# Designing a minibinder for a DUF5658 protein

The target is a DUF5658 domain-containing protein from a Patescibacteria bacterium. Its site is a largely helical, hydrophobic surface, interrupted by charged side chains and flanked by loops.

Target sequence: MRRSLLFLAVCSALDELVTFRNLSVGGVEFNPRVDWLISVNPLLYPLFDAAIIAVAWRMDRFLTDRQVETWIIWTASGLVRLLCFTFSLFY

Starting binder, 63 residues: PPEEEAAEAEIEATTGLVRGWLEPELELALPAGSDAVVAAVTEDVVAPVEPQLRRYFAERRRQ

A model of the two together, with the target as the first chain:
């Protein structure tokens, strides 16, 4: 697994964990789409993140075979998740 | 020519695949009302994919 893809996976896991922590202590989720997913079934959020990473892993191989540099895709996505994690950690 | 049409179709499909993966991920990560930011970030991240694919197919034709 490429370092940038691992970065995305770690940031996504951190953001997910802090979301569940906040909900467990009576906090709120600001993204209504995430809030809805969790309200239907809490496992839908981890499943979505797992699917996102699995598809990204397949896409990374596909794009690399065509000599496309993928690190910016995964790093940009990971930075977004990291910022969300950071915000959720303190709000 | 059929070869060039196939290359253009793959470029369009691949670019669309990357966009189709990225947009929902950003929509779930970013707050409500961020649709313009999601679109802008998505296009900025996706934009380099097309020229790299065009270079790939051009080099393939030389070989």

The binder's first helix lays Trp21 among target Leu8, Ile52, Val55, Ala56, Met59, Trp74 and Ser77. The following loop passes target Asn31, and the second helix reaches target Val68. Every structure and outcome here is a prediction, with no measured affinity behind it.

Each round edits the incumbent, the best design so far. Target residues are labelled as such; all others are the binder's.

## The end of the first helix

Round 1 makes Leu28→Phe. The leucine touches target Arg33, Val34, Leu37 and Phe48, and its backbone hydrogen-bonds to target Asn31. The modelled interface improves, and the edit is kept. Phenylalanine retains that bond and rests against target Asn31 and Val34, while Glu27 and Leu30 lose their bonds to target Asn31. A larger side chain may fill the space better, though the contacts alone do not explain the gain.

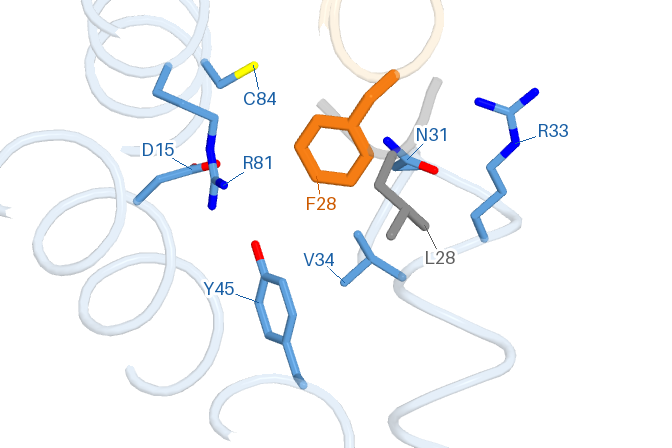
Leu28→Phe, with the old side chain gray, the new one orange, and target residues including Asn31, Arg33 and Val34 blue. Here and below, any dashes link polar atoms that lie close in one sampled model; some don't hold up in repeat predictions, and the text doesn't count them.

Round 2 pairs Pro1→Ser with Glu27→Gln. Pro1 has no lasting target contact, and Glu27 only grazes target Arg33. The pair is computed to be favorable and joins the incumbent. Neither new residue holds a contact, but Phe28 now reaches target Phe48, and Leu30 replaces Ala29 against target Val80. The benefit may be indirect and cannot be assigned to either edit.

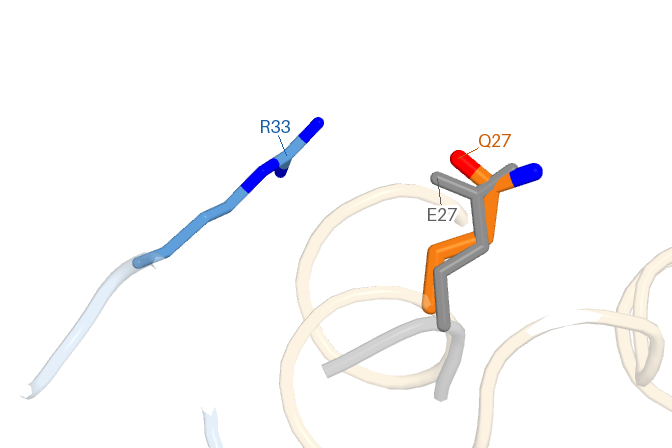
Glu27→Gln beside target Arg33.

Round 3 tries Pro24→Ile, where the proline has no regular partner on the target. The variant is superior by the score and becomes the incumbent. Ile24 meets target Phe48, and the backbones of Gln27 and Leu30 bond to target Asn31, although some hydrophobic contacts elsewhere lapse. Replacing proline plausibly regularizes the helix while adding a nonpolar contact.

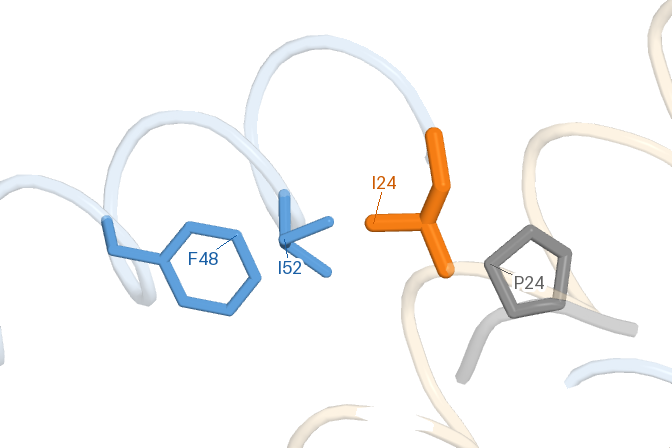
Pro24→Ile with target Phe48 and Ile52.

## The contact faces of both helices

Round 4 combines Leu17→Tyr and Val18→Arg. Both original residues touch target Met59, and Val18 also meets target Leu63. The modelled interface deteriorates sharply, so the incumbent stands. Tyr17 stays on target Met59, while Arg18 lies against target Met59, Ile73 and Trp74. Trp21 loses some packing and its hydrogen bond to the target Ile52 backbone. Added bulk or a partly buried charge may displace it.

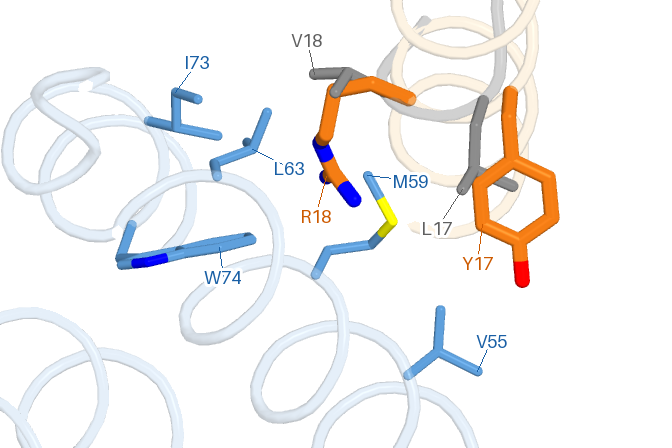
Leu17→Tyr and Val18→Arg near target Met59, Leu63, Ile73 and Trp74.

Round 5 makes Gln52→Gly and Tyr56→Gln. Gln52 touches target Val68 and bonds to the target Glu69 backbone; Tyr56 lies along target Arg66 and Gln67. The pair is predicted to impair binding greatly and is dropped. Gly52 holds no contact, and Gln56 keeps only target Arg66. Lost interactions and glycine's weak helix preference could both contribute.

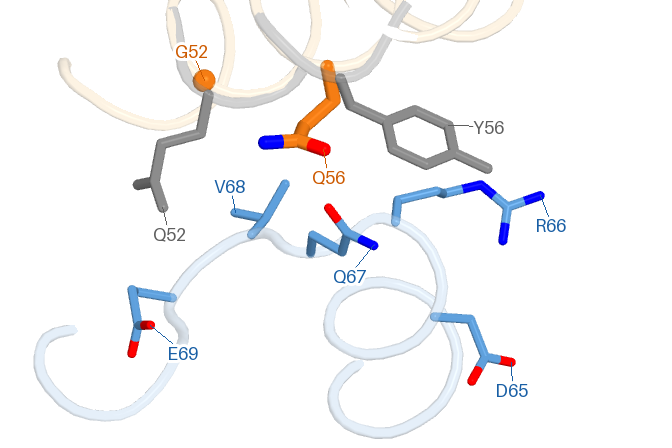
Gln52→Gly and Tyr56→Gln with target Arg66, Gln67, Val68 and Glu69.

## Around the connecting loop

Round 6 introduces Phe28→Met and Ala32→Tyr. Phe28 now contacts target Arg33, Val34, Leu37 and Phe48; Ala32, in the loop, touches target Pro32 and shares a backbone hydrogen bond with target Phe30. The result is computed to be about neutral, and neither edit is kept. Met28 gives up target Leu37, while Tyr32 preserves alanine's contacts, perhaps because they depend mostly on the backbone.

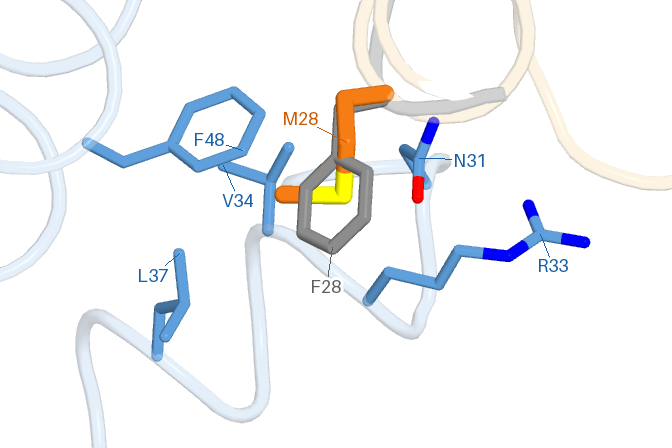
Phe28→Met among target Arg33, Val34, Leu37 and Phe48.

In round 7, Phe28→Tyr alters the ring on that same patch, and Thr14→Ser changes a first-helix contact with target Phe62. The variant is roughly level by the score, leaving the incumbent in place. Tyr28 reproduces phenylalanine's contacts. Ser14 only brushes target Phe62, but Leu17 now reaches it, which may compensate.

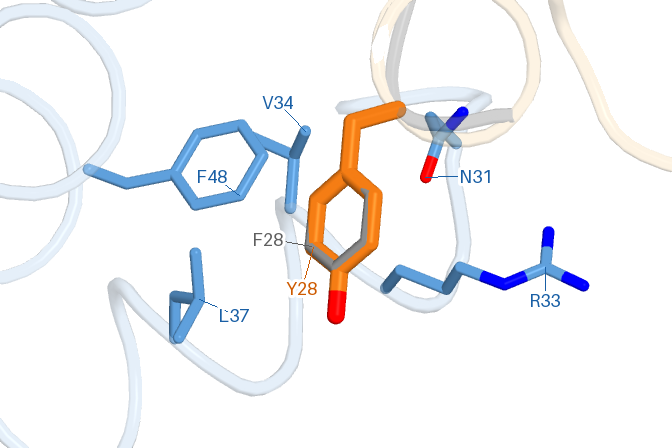
Phe28→Tyr with target Asn31, Arg33, Val34, Leu37 and Phe48.

## The second helix and its neighbors

Round 8 couples Leu26→Met with Tyr56→Ala. Leu26 touches target Val80, and Tyr56 covers target Arg66 and Gln67. This variant is inferior by the score and is set aside. Met26 adds target Ser77, whereas Ala56 retains only target Gln67. Losing the ring is a plausible cost, consistent with round 5, but neither round isolates it.

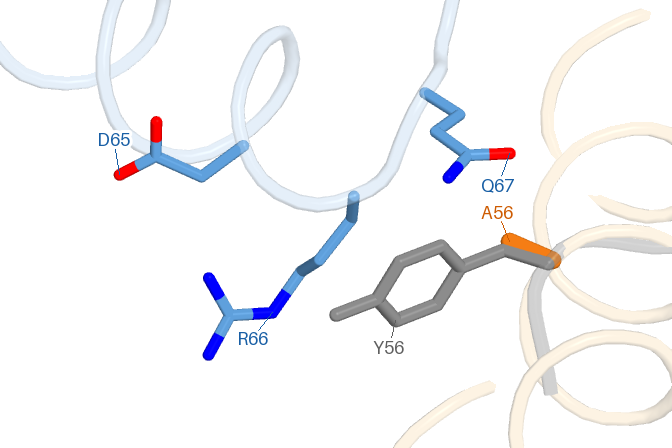
Tyr56→Ala beside target Asp65, Arg66 and Gln67.

Round 9 makes Leu53→Ile and Glu59→Pro. Leu53 contacts target Arg66 and Val68; Glu59 has no persistent partner. Predicted binding is about unchanged, and the incumbent stays. Ile53 keeps only target Val68, Pro59 remains unengaged, and Glu10 loses its salt bridge to target Arg66. New contacts from Val18 and Trp21 to target Ile73 may offset the losses.

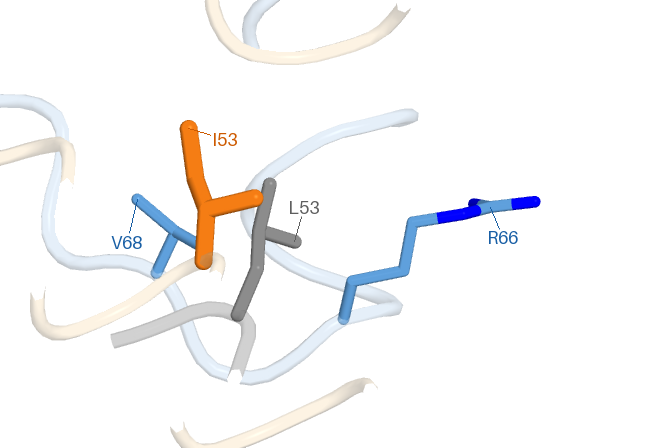
Leu53→Ile with target Arg66 and Val68.

Round 10 applies Val45→Leu to a residue resting on target Ile73. The modelled interface holds about steady, and the edit is not adopted. Leu45 shifts to target Ala76, Leu22 picks up target Ile73, and Glu25 loses its salt bridge to target Arg81. This looks like an even exchange.

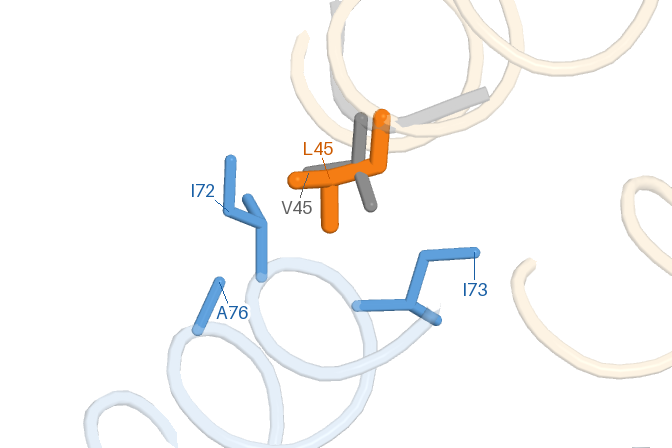
Val45→Leu near target Ile72, Ile73 and Ala76.

## Along the first helix and into the loop

Round 11 tests Leu22→Ala, where leucine just skims target Ser77. The edit is computed to make little difference and is not retained. Ala22 has no stable target contact, suggesting that this side chain contributes little to the interface.

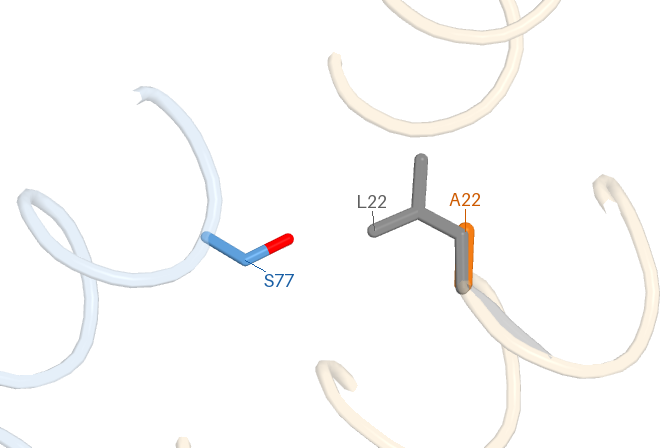
Leu22→Ala beside target Ser77.

Round 12 makes Gln27→Gly. The glutamine leans on target Arg33, and its backbone bonds to target Asn31 and Arg33. The edit is computed to be strongly unfavorable and is discarded. The variant cannot be placed reliably on the target, so its contacts are unknown. Glycine's flexibility may loosen the helix end that presents those backbone groups.

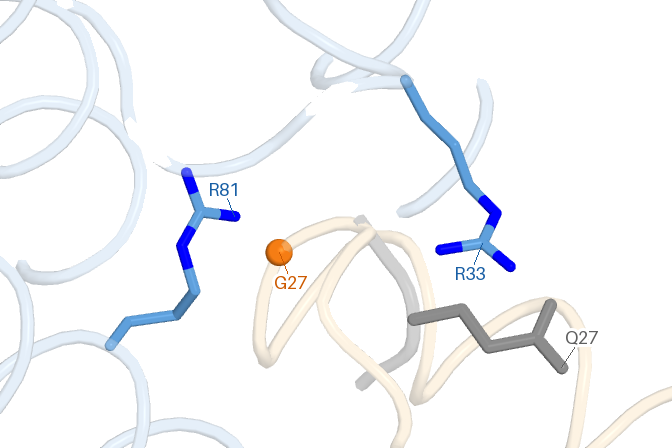
Gln27→Gly, overlaid on the incumbent's pose, with target Arg33 and Arg81.

Round 13 joins Phe28→Val to Gln52→Ile. Phe28 spans target Arg33, Val34, Leu37 and Phe48, while Gln52 engages target Val68 and Glu69. The modelled interface deteriorates, and both edits are dropped. Val28 keeps its backbone bond but packs only against target Phe48. Ile52 still touches target Val68 but cannot make glutamine's hydrogen bond. Either loss could account for the decline.

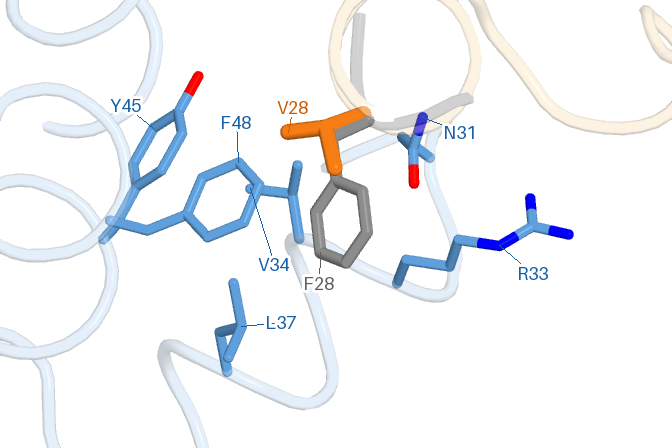
Phe28→Val with target Arg33, Val34, Leu37 and Phe48.

Round 14 brings Val18→Tyr and Pro31→Leu. Val18 sits against target Met59 and Leu63, and Pro31 against target Phe30. By the score the variant is far inferior, so the incumbent remains. Tyr18 contacts target Met59, Ile73 and Trp74, as Arg18 does in round 4. Leu31 moves to target Phe87, and Ala32 loses hold of target Phe30 and Pro32. Crowding at position 18 and a rearranged loop are both possible causes.

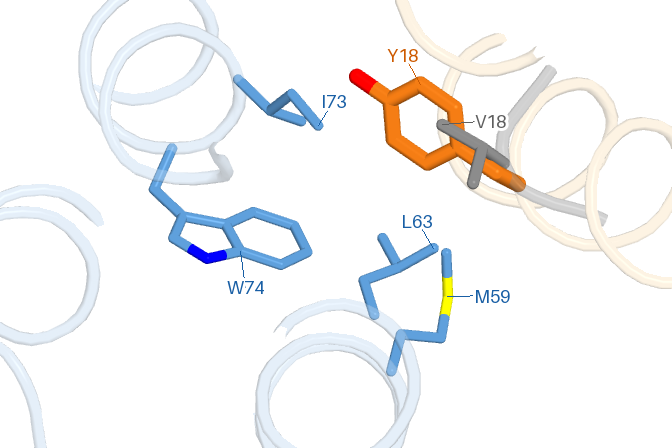
Val18→Tyr among target Met59, Leu63, Ile73 and Trp74.

Round 15 tries Glu10→Asn at the salt bridge with target Arg66. Predicted binding hardly moves, and Glu10 is retained. Asn10 makes only glancing contact with that arginine, while Val49 regains target Val68. The bridge seems dispensable, perhaps because water competes for its charges.

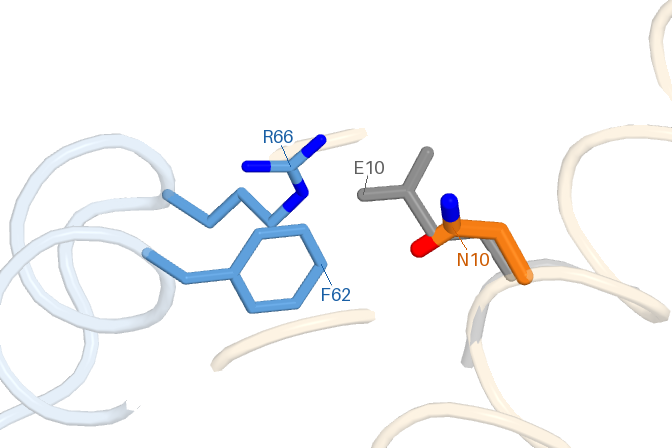
Glu10→Asn with target Phe62 and Arg66.

Round 16 makes Glu25→Ser. The glutamate pairs with target Arg81 but also lies near negatively charged target Asp49. The designs are about equal by the score, and the incumbent stays. Ser25 lightly touches target Ile52. Removing an attraction and a repulsion together may leave little net change.

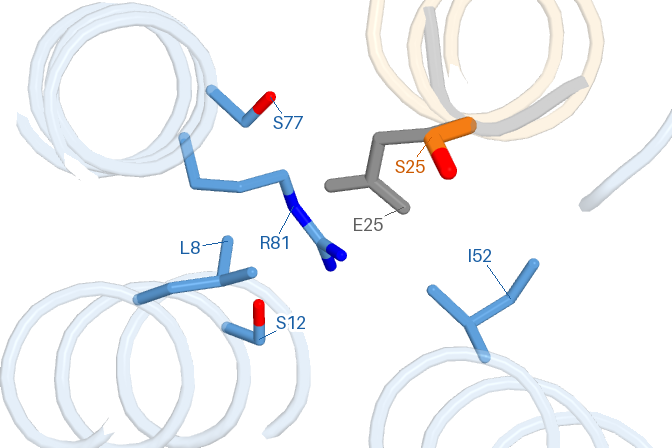
Glu25→Ser near target Ile52, Ser77 and Arg81.

Round 17 applies Phe28→Trp to the ring against target Arg33, Val34, Leu37 and Phe48. The edit is computed to be essentially neutral and is not carried forward. Trp28 keeps the same partners and backbone bond, so the larger ring apparently fits without adding anything useful.

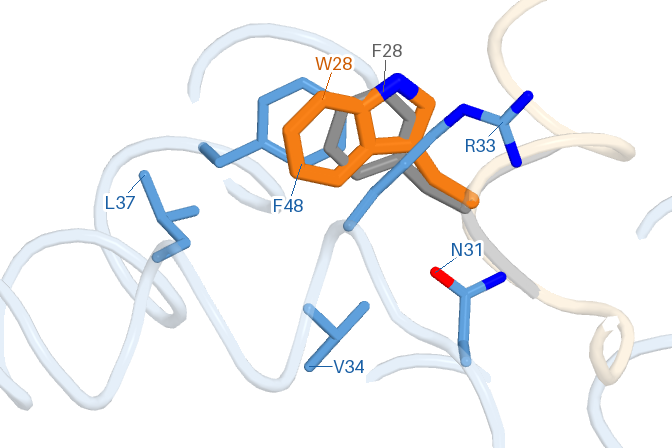
Phe28→Trp among target Asn31, Arg33, Val34, Leu37 and Phe48.

## The whole interface

The best design is the incumbent from round 3, carrying Pro1→Ser, Pro24→Ile, Glu27→Gln and Leu28→Phe. It is far superior to the start by the score, and its interface is predicted with confidence.

Final sequence: SPEEEAAEAEIEATTGLVRGWLEIELQFALPAGSDAVVAAVTEDVVAPVEPQLRRYFAERRRQ

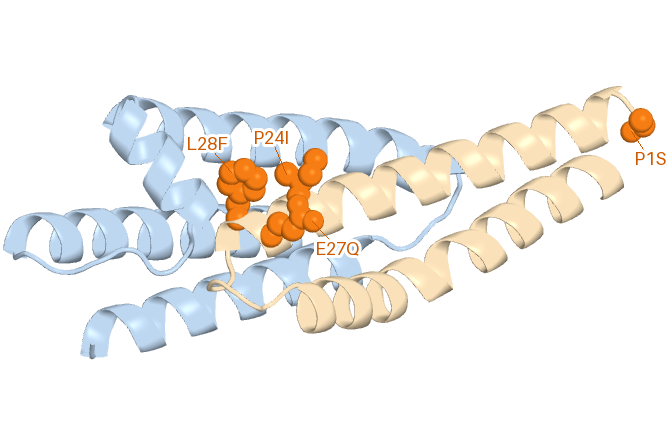
The final complex, with the target pale blue, the binder pale orange, and side chains that differ from the start as orange spheres.

The predictions favor a hydrophobic first-helix face centered on Trp21, which is extensively packed but never itself edited, with Leu17 and compact Val18 beside target Met59. Near target Phe48, they prefer isoleucine to proline at position 24 and phenylalanine to leucine at 28. Tryptophan serves about as well at 28, as do tyrosine and methionine within paired edits.

The favored models also use backbone hydrogen bonds from positions 27, 28, 30 and 32 to the stretch around target Asn31. On the second helix, they retain hydrogen-bonding Gln52 and aromatic Tyr56. The salt bridges from Glu10 and Glu25 each appear optional.

The clearest thing to avoid is glycine at 27. With less certainty, since the edits come in pairs, the predictions also disfavor bulky residues at 18, valine at 28, leucine in place of Pro31, and removal of the amide at 52 or the ring at 56.